Recognition of a HIT family protein by a nanobody

The surface covered by this nanobody belongs to a HIT family protein from Hahellaceae and has two main parts. One is a stretch near the N-terminus that leaves a helix, runs through a loop and enters a strand. The other is a helix near the C-terminus that bears charged and polar side chains.

Target sequence: MQWLSLAVSDCRFCGLVKGTETASVIHQDKDCLAMMDLFPISPGHLLIVPTRHVERFDELTLEELDALSRMTHKLSAAVMLTQLKAKQRPDGYNILNNNGTVAQQHLPHLHIHIIPRYKRDLLKVTGHLFLHAPGLFIAKARRKRLDEQAQLLGSSLAGL

Starting nanobody: QVQLVESGGGLVQAGGSLRLSCAASGSISSNSVMGWYRQAPGKQRELVATINSNDYKYYADSVKGRFTISRDNAKNTVYLQMNSLKPEDTAVYYCRHLGLDDDGISDYWGQGTQVTVSS

All structures and binding effects described here are inferred by computation, not observed. Residues are numbered sequentially along each chain, without an antibody numbering scheme. Each candidate is built on, and compared with, the best design so far, called the working design.

The first candidate carries S30W+S32N+N54Q. The two CDR1 serines have no steady target contact, and N54 in CDR2 only grazes target V25, I26 and H27. As far as predicted binding goes, the combination is neutral, and it is set aside. W30 rests against target Q151, while N32 finds no partner and Q54 stays marginal.

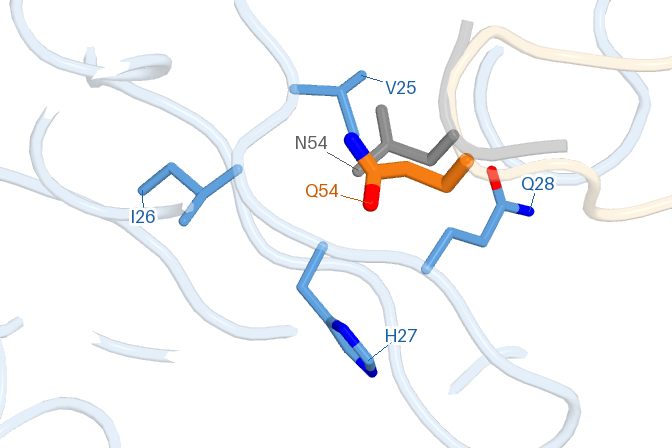
N54Q beside target V25, I26, H27 and Q28, with the old side chain gray, the new one orange and target residues blue. Each close-up shows one of several predicted models, with close polar atoms joined by dashes; the text goes by what most predictions agree on, which may be fewer bonds.

S30W+S32N+K57P pairs the same CDR1 mutations with a change at K57, a CDR2 residue that also lacks steady contact. This binder is predicted to engage the target more tightly, and it becomes the working design. W30 again meets target Q151, binder N31 lies against target S24, and binder Y56 gains a hydrogen bond to the backbone of target K30. P57 makes no steady contact but may stiffen the backbone beside Y56, although its contribution is not isolated.

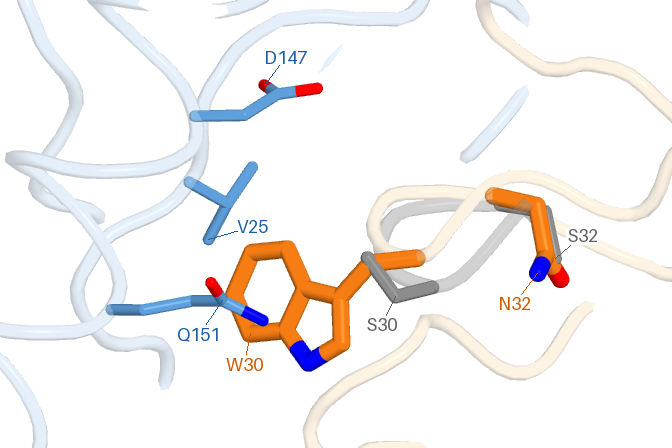
S30W and S32N with target V25, D147 and Q151.

Y56N+R96M+L98S alters CDR2 and CDR3 together. Y56 covers target Q28 and D29 and bonds to K30, R96 brushes target T20, and L98 lies on target E21 and T22. With these mutations in place, the modelled binder falls far short of the working design. It cannot be placed reliably on the target, so the loss of two large packing side chains is only a plausible cause.

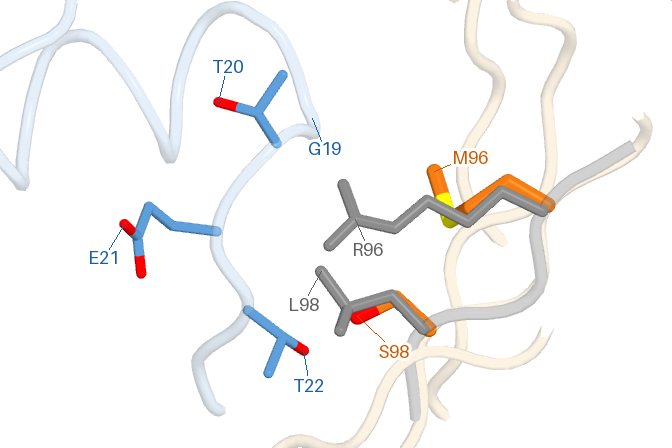
L98S and R96M, laid onto the earlier design's pose, with target G19, T20, E21 and T22.

L100Y replaces a CDR3 leucine that leans on target R143. In the prediction it seems to help binding, and it is carried forward. The tyrosine keeps the same partner, and its flat ring may suit the long arginine side chain better than a branched leucine does.

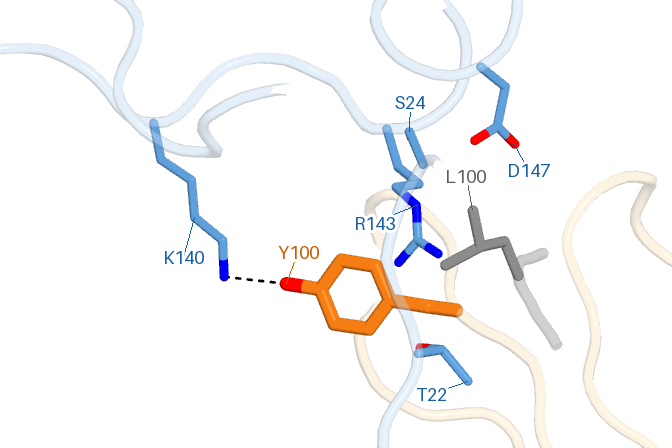
L100Y with target T22, S24, R143 and D147.

N54S+Y100S+D102N changes that tyrosine along with two peripheral residues, N54 near target V25 to H27 and D102 near target R142 and K144. The resulting binder is expected to grip about as firmly, and the working design stays. S100 still touches target R143 and adds a hydrogen bond to D147, while binder N31 and I105 gain contacts with target R143 and T22, respectively. These gains may offset the missing ring.

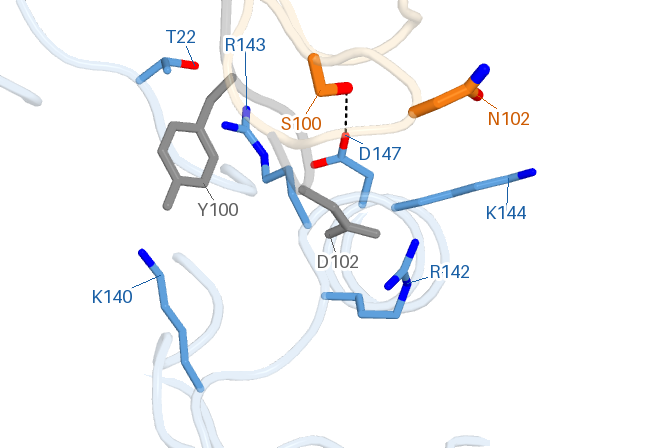
Y100S and D102N with target R142, R143, K144 and D147.

Y56L replaces the tyrosine that spans target Q28, D29 and K30. It pushes predicted binding sharply downward. Leucine retains only the contact with Q28, which suggests that hydrophobic bulk cannot stand in for the reach and hydrogen bonding of tyrosine on this polar patch.

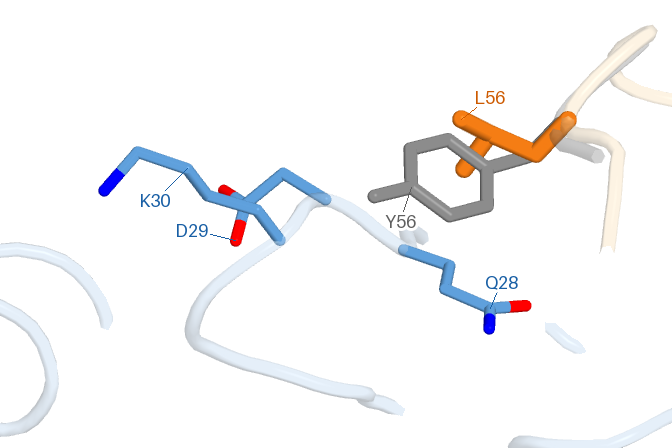
Y56L with target Q28, D29 and K30.

Y58L makes the same exchange at the CDR2 tyrosine lying against target K18. For computed binding, the mutation is strongly detrimental. No dependable arrangement of the complex emerges, but a ring probably offers the lysine a broad face that leucine lacks.

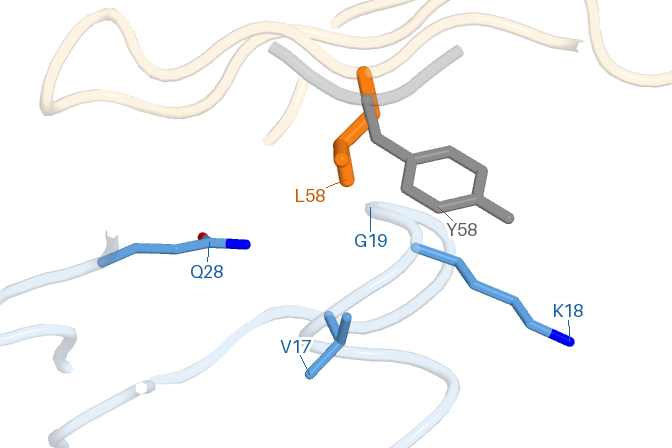
Y58L with target V17, K18, G19 and Q28.

N54Q, now alone, lengthens the amide side chain that skims target V25, I26 and H27. The binder bearing it is predicted to engage more tightly, and the mutation is kept. Q54 settles against target V25 and I26 and hydrogen bonds to the V25 backbone, while binder W30, V33 and T50 gain packing on target A150, T22 and K18, respectively. The extra methylene apparently closes a gap. Since the first candidate shows no such gain, the benefit may depend on the surrounding sequence.

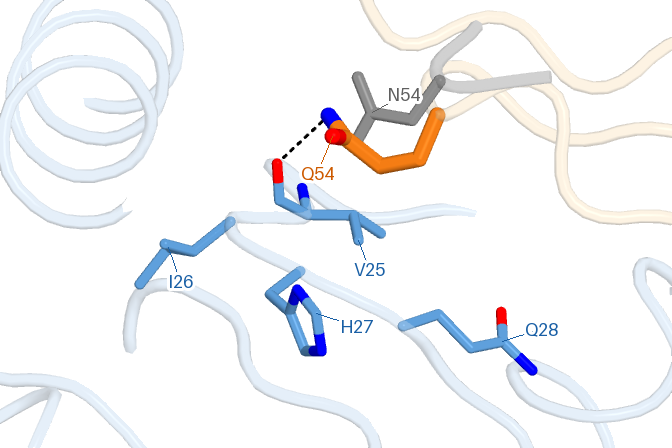
N54Q with target V25, I26, H27 and Q28.

V33L+Y58S+G99S involves all three CDRs. V33 sits on target G19 and T22, Y58 on target K18, and G99 just reaches target T22. In the model, this binder underperforms the working design by a wide margin, and its placement is uncertain. Losing the ring at 58 could be enough, though crowding by the two larger residues cannot be excluded.

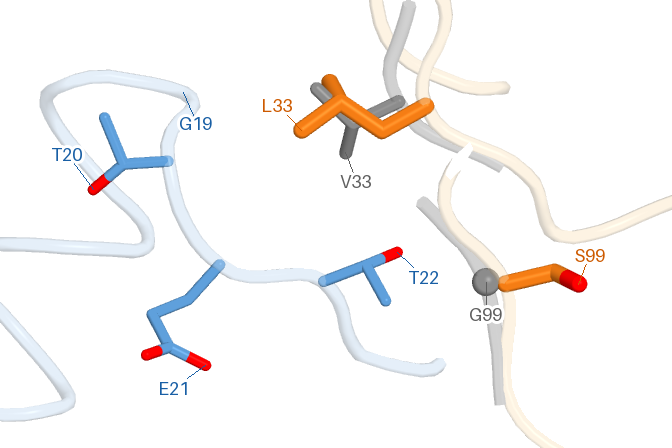
V33L and G99S with target G19, T20, E21 and T22.

The next candidate is S29N+N31S+D102N. Binder S29 grazes target R143. N31 packs against and hydrogen bonds to target D147, and its backbone bonds to target T22. D102 forms a salt bridge with target R142 and bonds to the R143 backbone. The set seems to hurt predicted binding. The hydrogen bonds survive, but S31 loses the packing on D147, and the uncharged N102 loses its hold on R142. Either loss could be responsible.

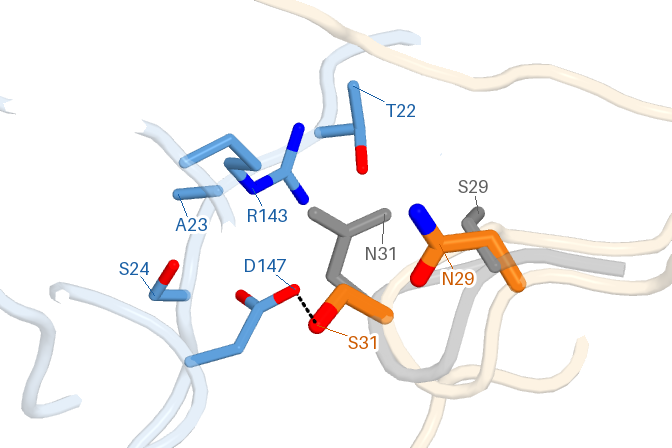
N31S and S29N with target T22, R143 and D147.

S29T adds a methyl group to the CDR1 serine at the fringe of target R143. It yields a binder expected to grip just as firmly, and it is not adopted. T29 has no steady contact, consistent with a position that contributes little.

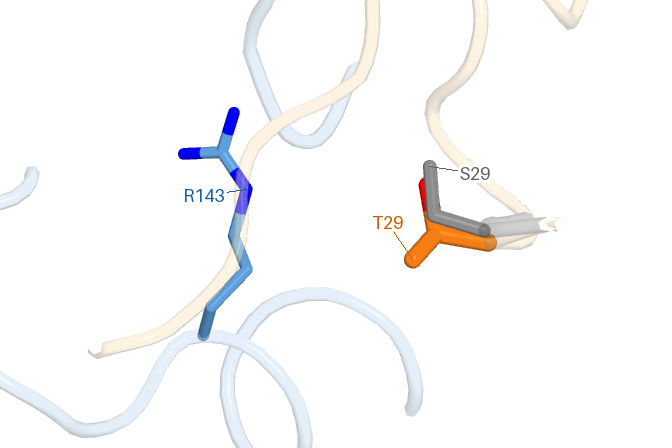
S29T with target R143.

S53I puts a branched hydrophobic residue in place of a CDR2 serine that lightly touches target V25. It moves computed binding downward. I53 finds no steady partner, binder N31 loses its hold on target D147, and W30 loses target A150. The added bulk may disturb the seating of CDR1 on the C-terminal helix.

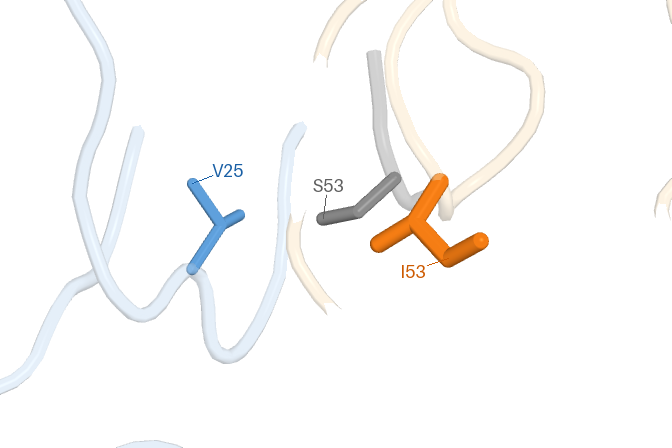
S53I with target V25.

D55G removes a CDR2 side chain with no steady target contact. For predicted binding, the mutation is detrimental. Binder N31 and Q54 gain hydrogen bonds to the target backbone, but N31 again loses target D147 and W30 loses target A150. The effect appears indirect, perhaps because glycine loosens the loop.

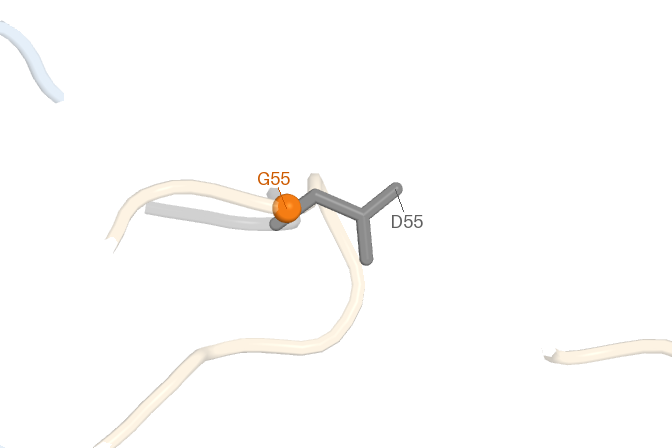
D55G, with no target residue close enough to be drawn.

Y58P substitutes proline for the tyrosine on target K18. This binder is modelled as engaging far less tightly than the working design. Proline still touches the lysine, but binder T50 no longer packs there, and Y56 loses its hydrogen bond to target K30. Mere contact with K18 seems insufficient without the aromatic ring, and proline may also distort the local backbone.

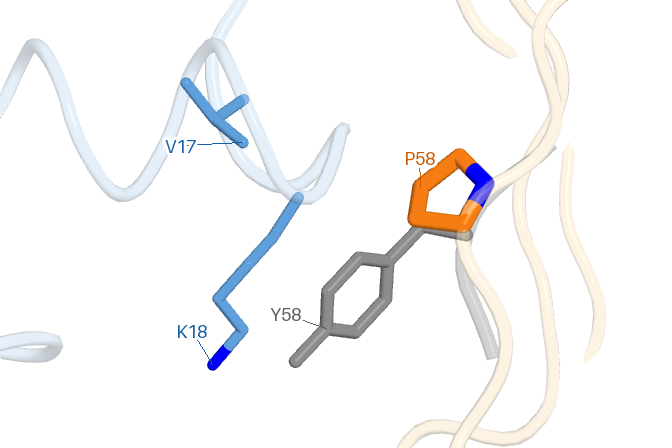
Y58P with target V17 and K18.

W30S restores the original serine where tryptophan now covers target D147, A150 and Q151. With it in place, the binder is predicted to underperform the working design. S30 makes no steady contact, and binder N31, V33 and Q54 each lose an interaction with the target loop. This single reversion supports a role for the broad indole in seating the nanobody on the helix.

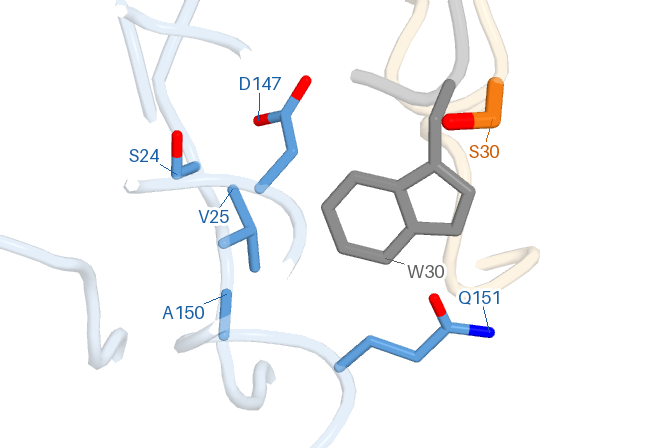
W30S with target D147, A150 and Q151.

N31I exchanges the asparagine bonded to target T22 and D147 for a nonpolar residue of similar size. It seems to hurt computed binding severely. Isoleucine still touches D147, but both hydrogen bonds vanish, and binder W30, V33 and T50 each lose some packing. The likely cost is a carboxylate left facing a side chain that cannot donate a hydrogen bond.

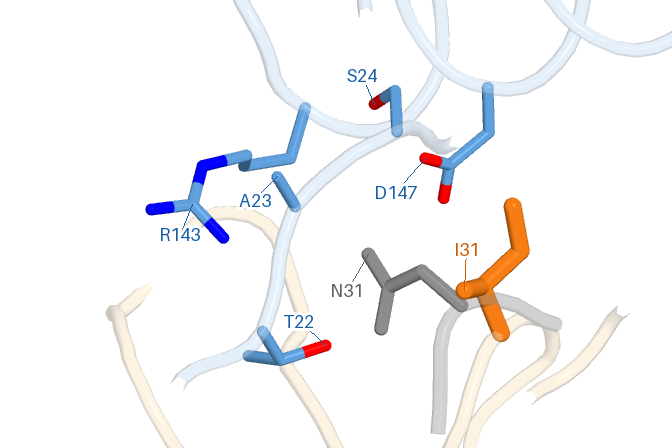
N31I with target T22, R143 and D147.

The best design overall carries S30W+S32N+N54Q+K57P+L100Y. It is predicted to bind far better than the starting nanobody, and its interface is modelled with confidence.

Final nanobody: QVQLVESGGGLVQAGGSLRLSCAASGSISWNNVMGWYRQAPGKQRELVATINSQDYPYYADSVKGRFTISRDNAKNTVYLQMNSLKPEDTAVYYCRHLGYDDDGISDYWGQGTQVTVSS

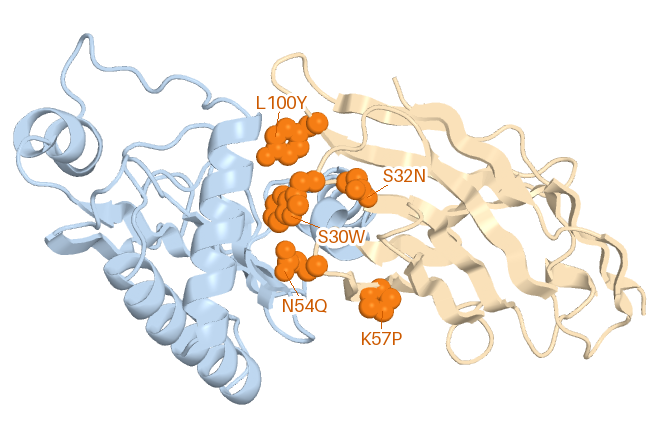
The whole final complex, with the target pale blue, the binder pale orange and side chains that differ from the start as orange spheres.

The predictions favor a binder that holds both parts of the surface at once. On the C-terminal helix, they favor tryptophan at 30, across target D147, A150 and Q151, and a hydrogen bond donor such as asparagine at 31, facing D147. On the N-terminal stretch, they favor tyrosine at 56 for target Q28 to K30, tyrosine at 58 for target K18, and glutamine at 54 to reach the backbone of target V25. Binder V33, T50, N52 and L98 complete this patch, though none is tested alone.

In CDR3, tyrosine is preferred to leucine at 100, where in the final model it links target T22, A23, S24 and L38 with R143, although serine is tolerated in one combination. D102 supplies a negative charge for target R142. The changes to avoid are loss of the ring at 56 or 58, a nonpolar residue such as isoleucine at 31, and a return to serine at 30. The predictions also disfavor isoleucine at 53 and glycine at 55, positions that make little or no contact yet appear to support the residues that do.